The target is a DUF4160 domain-containing protein from the bacterium Longimicrobium sp.; DUF marks a domain of unknown function. The binder is an antibody Fv, with its heavy variable chain called HC and its light variable chain LC. Residues are numbered sequentially along each chain, not by an antibody scheme.

Target sequence: MPVVLRMDGFVFRVNTHDHPPPHVHVRVAGTWARIAVGPLRAEPYVMPGCTMRDKDVAGALEIARTCQAHLLSEWRNYHGGDH

The site combines a strand (Leu5 to Met7), the loop after it (Asp8, Gly9), Glu43 in another loop, and helical residues between Lys55 and His70. Greasy side chains such as Leu5, Met7 and Ile63 sit near charged ones: Asp8, Glu43, Lys55, Glu62 and Arg65. Structures and binding outcomes here all come from computer models, not experiments, so every effect on binding is a prediction.

Starting design, the first current lead: VH: EVQLQQSGPELVQPGASVKISCKTSGYTITDRSLHWVKQSHGKSLEWIGGIVPEIDIKSYKQSFKDKATLTVDKSSSTAYMELNSLTSEDSAVYYCATGPFRYWGQGTLVTVSA VL: DILLTQSPAILSVSPGERVSFSCRASQSVTKALHWFQQRINGSPRLLIEYADDLASGIPSRFSGSGSGTDFTLTINSVESEDIADYYCQQSLRLPKTFGSGTKLEIK

Predicted structure:
């Protein structure tokens, strides 16, 4: 899974073959979450199956909101959404 | 040791611009977001905006969108904030800080004289 | 914007007393609420991250609690070096916002 953002100790990756909704895989300190990042008009949210502590979820969501357009663009780049 | 070193105090006239620098060391500038905060004398802290240097994404509080411009020079590990069209209401101490606000610069006093 | 309301504006206590600072958010910030100390002529200093996580190098007399909209910073035995302004700050939503602050005075 290619890394699409490193920020504040979080590593955001996109799976190159995955299915909607558009989402990223986020890791911090050996824990992980999947965060839905599309569409731009909707706020990012944590998908089921998270192993992060609540404080780390809050940190990851802050970054995802700030960088949402970038994360969604990277997901679309690997899933053929650009023509 | 992480350090944020800001440029020195500025005394400026109304209508002028000022560019404040924030030189970072002790970490790679692209590893953290960088934020700017205003504190008017005797008042609370107000977030101006932030930058994600790795991907050059900027966020501003709406009231600062036409006032402040945030940039980063990765080669010198230095962030900048430019404030334009200064008025007396812009007189304040301005801080840079890493996300998530763990490390702060020493502050830069900007005084806009009438 | 998420408004953070700190109360009281001023706390005046004697050395050794327990003191608590209140911060209320206008909407839930989950645990994305942080506490800062600012001494006179100083930069803000991070005390507590994410409601209850003590920052590195901060004395254990400081603690935090809360989630959602109601948060508390506590100093269990106030020392003279704790004379400062105290601010809460939320990071869940942009724009990031700070509370109006509580000034701690030592009698």
């Amino acid at each position: 899974m290619p890394v699409v953002l490193r920020m504040d100790g979080f590593v955001f990756r996109v799976n190159t073959h995955d299915h909607p909704p558009p989402h990223v895989h986020v890791r911090v300190a050996g824990t992980w979450a999947r965060i839905a990042v599309g569409p731009l008009r909707a706020e990012p949210y944590v998908m089921p199956g998270c192993t992060m502590r609540d404080k780390d979820v809050a940190g990851a969501l802050e970054i995802a909101r700030t960088c949402q357009a970038h994360l969604l663009s990277e997901w679309r780049n690997y899933h053929g959404g650009d023509h | 040791e992480v350090q944020l070193q800001q440029s020195g105090p500025e005394l400026v006239q109304p209508g002028a611009s000022v560019k404040i620098s924030c030189k970072t060391s002790g970490y790679t500038i692209t590893d953290r977001s960088l934020h700017w905060v205003k504190q008017s004398h005797g008042k609370s802290l107000e977030w101006i905006g932030g930058i994600v240097p790795e991907i050059d994404i900027k966020s501003y509080k709406q009231s600062f969108k036409d006032k402040a411009t945030l940039t980063v020079d990765k080669s010198s590990s230095t962030a900048y904030m430019e404030l334009n069209s200064l008025t007396s209401e812009d007189s304040a101490v301005y801080y840079c800080a890493t996300g998530p606000f763990r490390y702060w610069g020493q502050g830069t006093l900007v005084t806009v004289s009438a | 914007d998420i408004l953070l309301t700190q109360s009281p504006a001023i706390l005046s206590v004697s050395p050794g007393e327990r003191v608590s600072f209140s911060c209320r958010a206008s909407q839930s910030v989950t645990k994305a609420l942080h506490w800062f100390q600012q001494r006179i002529n100083g930069s803000p200093r991070l005390l507590i991250e994410y409601a209850d996580d003590l920052a590195s190098g901060i004395p254990s007399r400081f603690s935090g609690s809360g989630s959602g909209t109601d948060f508390t910073l506590t100093i269990n035995s106030v020392e003279s070096e704790d004379i400062a302004d105290y601010y809460c700050q939320q990071s869940l939503r942009l724009p990031k916002t700070f509370g109006s602050g509580t000034k701690l005075e030592i009698k």

Q: Would LC T30G leave the binder binding the target any differently from the current lead? Thr30 lies in the first CDR of LC and has no lasting contact with the target.

A: No, the prediction is essentially no difference, and the lead stays. Gly30 makes no lasting contact either. Trimming a side chain that does no visible work probably costs little.

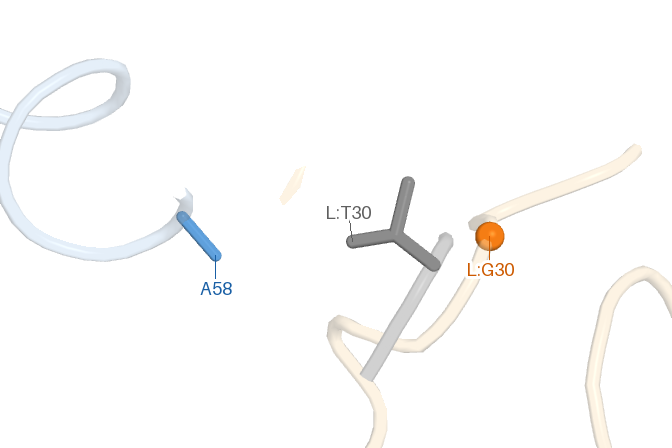
LC T30G near target Ala58, with the old side chain gray, the new one orange and the target's residues blue. Dashes in these pictures mark polar contacts in a single prediction; only those that persist from model to model count as bonds in the text.

Q: What would you expect if LC T30I were applied to the binder and then tested against the target? The same idle Thr30 now becomes larger and greasier.

A: Expect roughly unchanged binding, by the model's estimate; the lead is kept. Ile30 only grazes target Asp54 and Leu61, while LC Asp53 loses its packing against target Lys55. The new touch is probably too slight to matter.

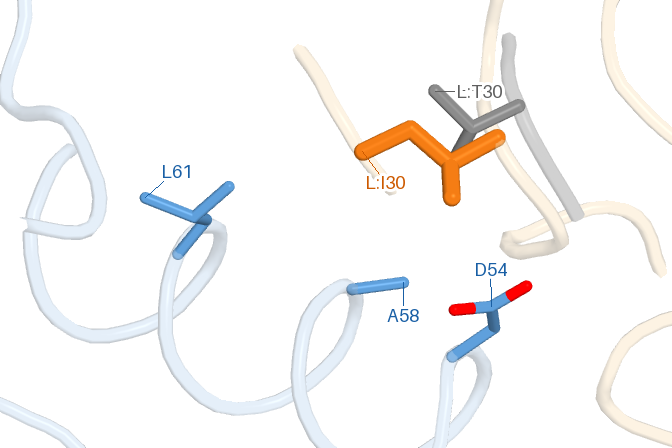
LC T30I with target Asp54, Ala58 and Leu61.

Q: Is binding to the target preserved in the candidate with HC R32K, V52Y and I55V? Arg32, in the first CDR, lightly touches target Met7 and Asp8. In the second CDR, Val52 packs against Met7 and Cys67, and Ile55 against Leu5, Cys67 and His70.

A: Yes, it is predicted to be essentially preserved, with no change of lead. Lys32 keeps the light touches, Tyr52 adds Thr66 to its neighbors, and Val55 keeps Leu5 and His70 but gives up Cys67. The likely reason is that positions 52 and 55 still present sizable nonpolar surface to a greasy patch.

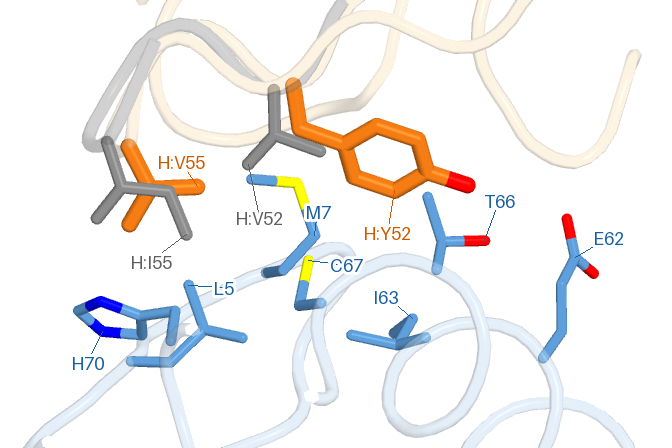
HC V52Y and I55V with target Leu5, Met7, Glu62, Ile63, Thr66, Cys67 and His70.

Q: Do LC D53Q, S91K and K96R together reduce the binder's affinity for the target? Asp53, in the second CDR, packs against target Lys55 and forms a salt bridge with it. In the third CDR, Ser91 lightly touches Glu62, and Lys96 forms a salt bridge with Glu62.

A: Yes, predicted affinity falls by a large margin, and the candidate is dropped. The model no longer places the binder reliably, so no new contacts can be described. Gln53 lacks the negative charge that faced Lys55, which may contribute, but the three mutations cannot be separated.

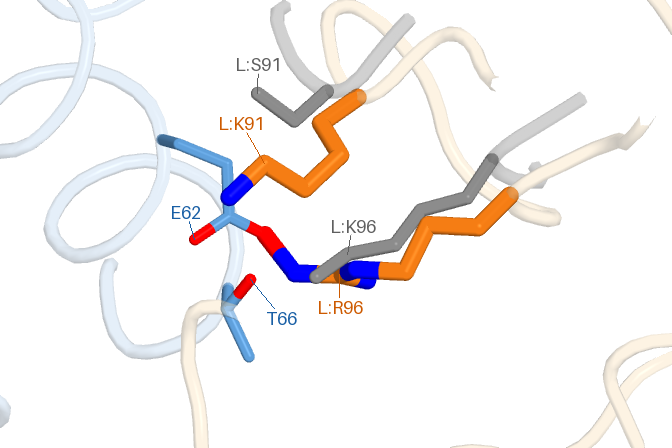
LC K96R and S91K with target Glu62 and Thr66.

Q: Is it correct to say that the LC K96F candidate outperforms the current lead in binding the target? Here Lys96, the salt-bridge partner of target Glu62, changes alone.

A: Incorrect; it is predicted to underperform badly, and the lead remains. Again the binder has no dependable placement. Phenylalanine is uncharged and cannot pair with Glu62, which is a probable cause.

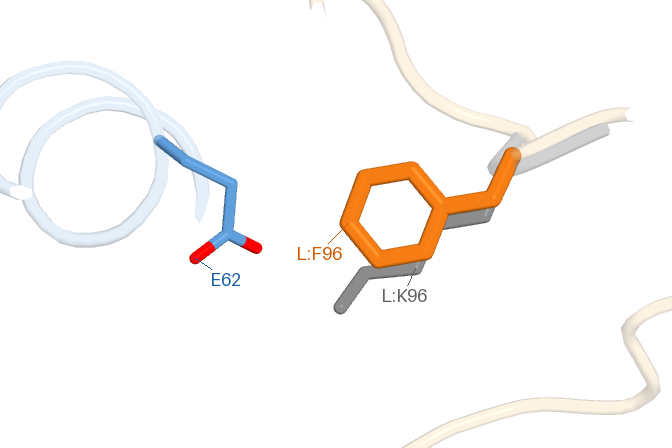
LC K96F with target Glu62.

Q: Would HC D31E leave the binder binding the target any differently from the current lead? Asp31, in the first CDR, forms a hydrogen bond with target Asp8, backbone to backbone.

A: No, the modelled binding is essentially the same, and the lead does not change. Glu31 makes the same backbone-to-backbone bond. Since the side chain takes no part in it, and the charge is unchanged, the swap probably has little to disturb.

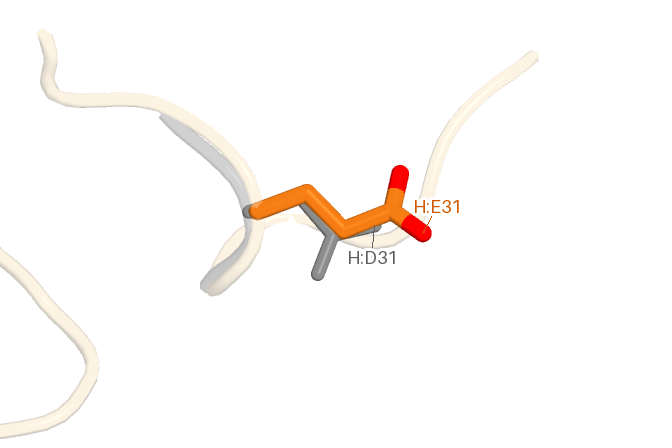
HC D31E, with no target residue close enough to be drawn.

Q: What would you expect if LC A32V, R93A and L94K were applied to the binder and then tested against the target? Ala32, in the first CDR, lightly touches target Ala58. In the third CDR, Arg93 forms a salt bridge with Glu43 but also sits near the like-charged Arg65, while Leu94 brushes Thr66.

A: Expect roughly unchanged binding, as predicted; the lead holds. Val32 and Lys94 keep their light touches, and Ala93 has no lasting contact. Losing the attraction to Glu43 may be offset by losing the repulsion from Arg65, though the mutations came as a group.

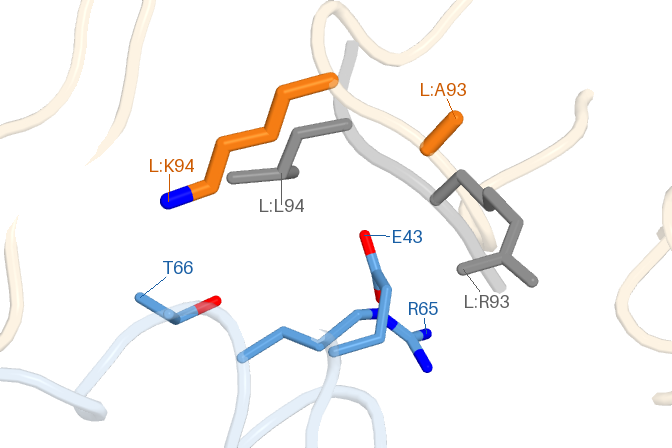
LC R93A and L94K with target Glu43, Arg65 and Thr66.

Q: Is binding to the target preserved in the LC Y50L candidate? Tyr50, in the second CDR, packs against target Lys55, Ala58 and Gly59.

A: No, it is predicted to be greatly reduced, and the candidate is set aside. The model finds no trustworthy placement. Leucine is greasy but lacks tyrosine's broad aromatic ring, so it probably covers this part of the helix less well.

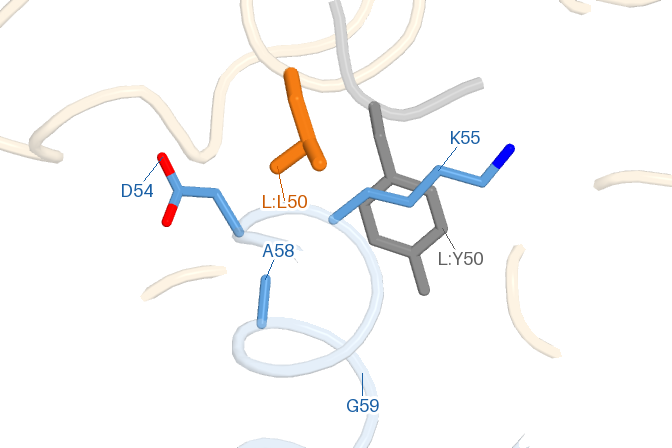
LC Y50L with target Asp54, Lys55, Ala58 and Gly59.

Q: Do HC I55T, S59Y and G99Y together reduce the binder's affinity for the target? Ile55 packs against target Leu5, Cys67 and His70. Ser59, also in the second CDR, lightly touches Thr66, and Gly99, in the third, lightly touches Asp8.

A: Yes, computed affinity drops sharply, and the lead is retained. With the placement uncertain, there are no new contacts to read. Two small residues beside the target become bulky tyrosines, so crowding is possible, but nothing here isolates the culprit.

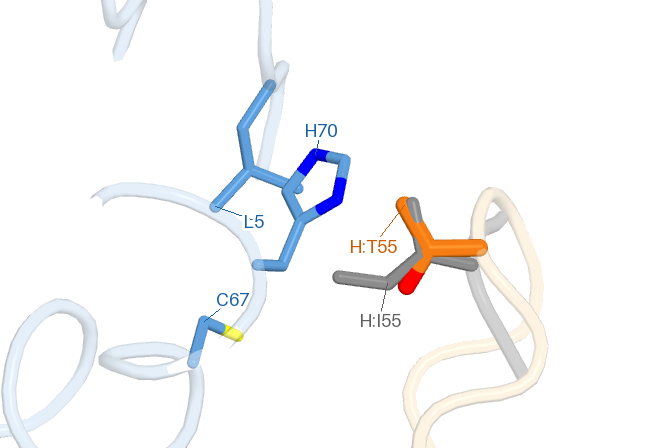
HC I55T with target Leu5, Cys67 and His70.

Q: Is it correct to say that the candidate with HC R32K, V52P and G99S outperforms the current lead in binding the target? Arg32 lightly touches target Met7 and Asp8, Val52 packs against Met7 and Cys67, and Gly99 lightly touches Asp8.

A: Incorrect; it is expected to do far worse, so the lead stands. The binder's position is again unreliable. R32K was tolerated in an earlier group, so suspicion falls more on the other two. Proline's rigidity may disturb the loop, but G99S is not ruled out.

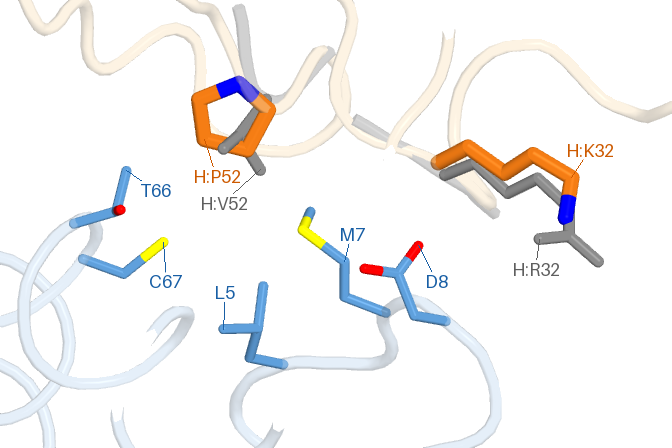
HC V52P and R32K with target Leu5, Met7, Asp8, Thr66 and Cys67.

Q: Would HC S33R leave the binder binding the target any differently from the current lead? Ser33, in the first CDR, uses its backbone to hydrogen-bond target Asp8.

A: Yes, much more strongly, according to the prediction, and this candidate becomes the current lead. Arg33 keeps the backbone bond, adds salt bridges with Asp8 and Glu62, and packs against Met7, Asp8, Glu62 and Ile63. HC Pro53 also comes to pack against Met7. A long, positive side chain between two acidic residues is the likely reason, and the mutation was made alone.

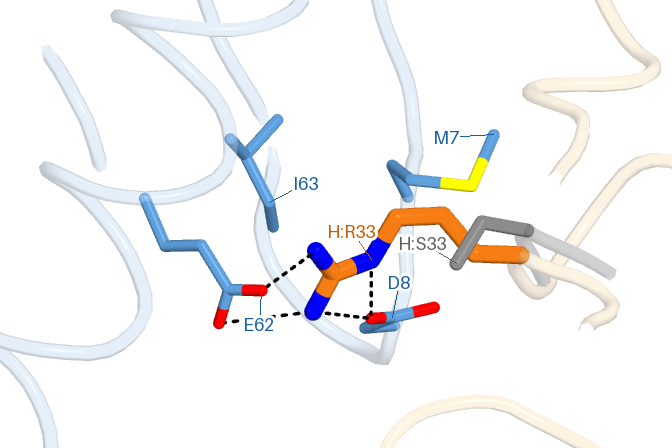
HC S33R with target Met7, Asp8, Glu62 and Ile63.

Q: What would you expect if HC I55E were applied to the binder, now carrying Arg33, and then tested against the target? Ile55 still packs against target Leu5, Cys67 and His70.

A: Expect much weaker binding, on the model's evidence; the mutation is not kept. Glu55 still packs against Leu5 and His70 but loses Cys67. Elsewhere, HC Arg33 no longer packs against Asp8 or Ile63, and HC Pro53 leaves Met7. A charged side chain probably suits this greasy patch poorly.

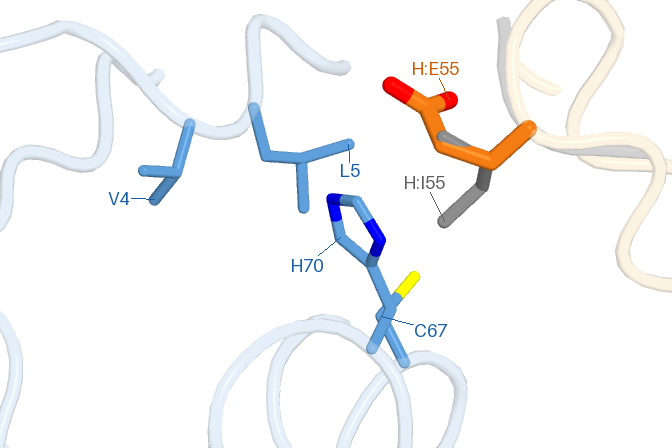
HC I55E with target Val4, Leu5, Cys67 and His70.

Q: Is binding to the target preserved in the candidate with HC E54Q, LC A32Y and LC S91T? HC Glu54, in the second CDR, packs against target Leu5. LC Ala32 has no lasting contact in this lead, and LC Ser91 lightly touches Glu62.

A: Preserved and improved, the model predicts, so all three mutations carry forward in a new lead. HC Gln54 packs against Leu5 and Arg6, and its side chain hydrogen-bonds the backbone of Arg6. LC Tyr32 packs against Ala58, while its side chain hydrogen-bonds Ala58's backbone and also Arg65. LC Thr91 still only grazes Glu62, and HC Pro53 loses Met7. The added polar contacts plausibly help, but credit cannot be divided.

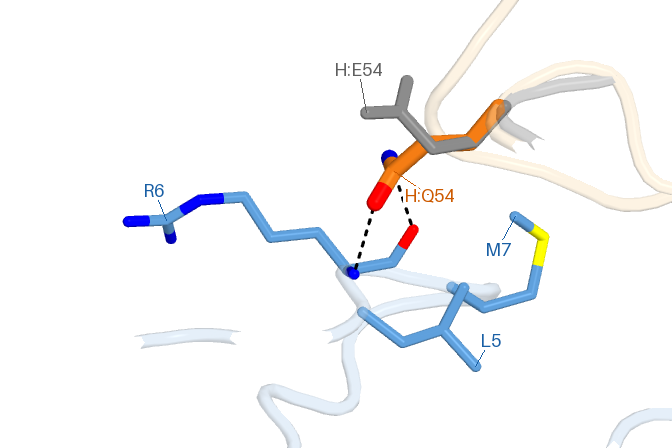
HC E54Q with target Leu5, Arg6 and Met7.

Q: Do HC D31E, LC T30E and LC L94Q together reduce the binder's affinity for the target? HC Asp31 shares its backbone-to-backbone hydrogen bond with target Asp8; LC Thr30 and Leu94 have no lasting contacts.

A: No, predicted affinity seems steady, and the lead is unchanged. HC Glu31 keeps its bond and also packs against Arg6, while LC Glu30 and Gln94 stay idle. Around Glu62, LC Tyr32 gains packing and Thr91 a hydrogen bond, but Lys96 loses its salt bridge. These gains and losses may cancel.

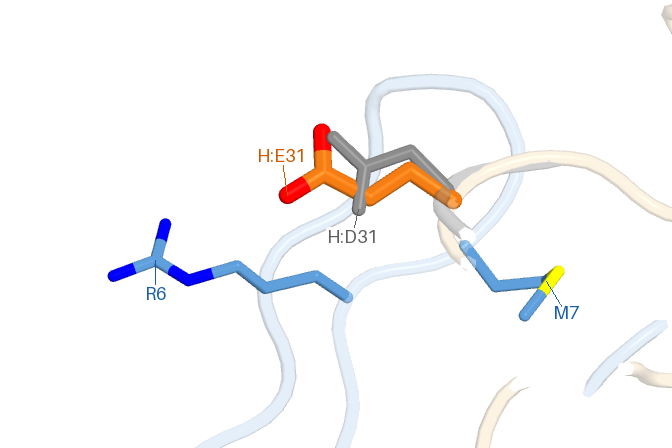
HC D31E with target Arg6 and Met7.

Q: Is it correct to say that the candidate with HC V52W, Q54W and I57W outperforms the current lead in binding the target? All three sit in the second CDR. Val52 packs against target Met7 and Cys67, Gln54 packs against Leu5 and Arg6 and hydrogen-bonds Arg6's backbone, and Ile57 packs against Cys67.

A: Incorrect; the model has it underperforming by a wide margin, and the lead survives. No firm placement emerges. Three very large side chains in one loop probably overcrowd the surface, though which one does most harm is unknown.

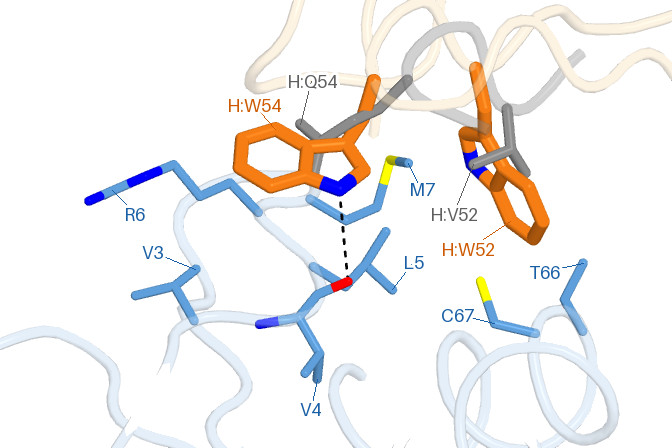
HC Q54W and V52W with target Val3, Val4, Leu5, Arg6, Met7, Thr66 and Cys67.

Q: Would HC R32Q, HC I57N and LC Y32T leave the binder binding the target any differently from the current lead? HC Arg32 lightly touches target Met7 and Asp8, and HC Ile57 packs against Cys67. LC Tyr32 packs against Ala58 and hydrogen-bonds both its backbone and Arg65.

A: Yes, more weakly, by prediction, so the lead is kept. HC Gln32 keeps its light touches, HC Asn57 only grazes Thr66, and LC Thr32 only grazes Ala58. LC Leu92 gains a backbone hydrogen bond to Arg65, but HC Arg33 loses Ile63, Gln54 loses its packing on Arg6, and Ile55 loses Leu5. Smaller or more polar side chains probably cover less surface here; the shares are unresolved.

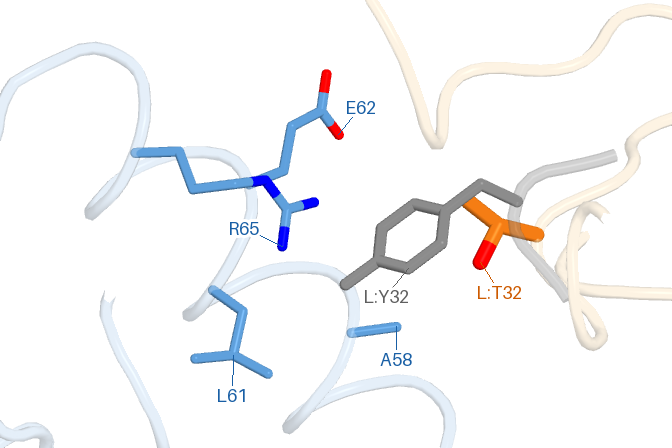
LC Y32T with target Ala58, Leu61, Glu62 and Arg65.

Q: What would you expect if LC Y32R were applied to the binder and then tested against the target? This changes Tyr32 alone, with its packing on target Ala58 and its hydrogen bonds to Ala58's backbone and Arg65.

A: Expect weaker binding, likely, as modelled; the mutation is rejected. Arg32 still packs against Ala58 and gains a salt bridge with Glu62, but both hydrogen bonds go, and HC Gln54 loses its packing on Arg6. Placing a positive charge near the positive Arg65 is a probable drawback.

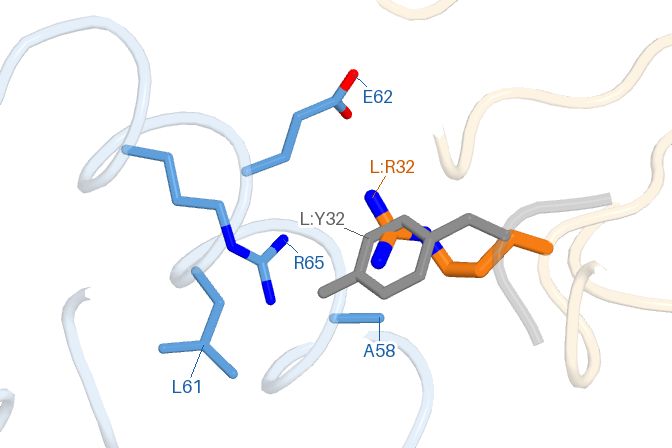
LC Y32R with target Ala58, Leu61, Glu62 and Arg65.

The overall best is therefore the lead carrying HC S33R and E54Q with LC A32Y and S91T, predicted to bind far better than the starting design.

Final design: VH: EVQLQQSGPELVQPGASVKISCKTSGYTITDRRLHWVKQSHGKSLEWIGGIVPQIDIKSYKQSFKDKATLTVDKSSSTAYMELNSLTSEDSAVYYCATGPFRYWGQGTLVTVSA VL: DILLTQSPAILSVSPGERVSFSCRASQSVTKYLHWFQQRINGSPRLLIEYADDLASGIPSRFSGSGSGTDFTLTINSVESEDIADYYCQQTLRLPKTFGSGTKLEIK

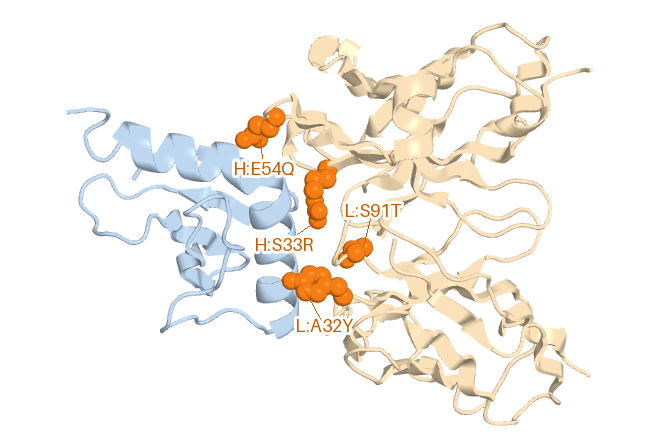
The whole final complex, target pale blue and binder pale orange, with the side chains that differ from the start as orange spheres.

Q: What does this target want from a binder?

A: The predictions favor a long, positive side chain at HC 33, where arginine reaches Asp8 and Glu62; this is the clearest single gain. HC 52, 55 and 57 face the greasy patch around Leu5, Met7 and Cys67 and seem to want nonpolar side chains of moderate size. Glutamate at 55 is clearly unfavorable, while the warnings about proline at 52, threonine at 55, asparagine at 57 and tryptophan across the loop come from grouped mutations.

On LC, tyrosine is favored at 50, against Lys55 and Ala58, and at 32, beside Ala58 and Arg65, where arginine does worse. Lysine at 96 suits Glu62 better than phenylalanine does, although one candidate loses that salt bridge without a predicted penalty. Asp53 is worth keeping opposite Lys55, but it was only changed within a group. Glutamine at HC 54 also belongs to the best combination, its own share unproven.

HC 31 tolerates aspartate or glutamate, and LC 30 tolerates every change tried. Overall, the predictions advise against putting charge into the greasy patch, adding positive charge beside Arg65, or crowding the HC loops with bulk.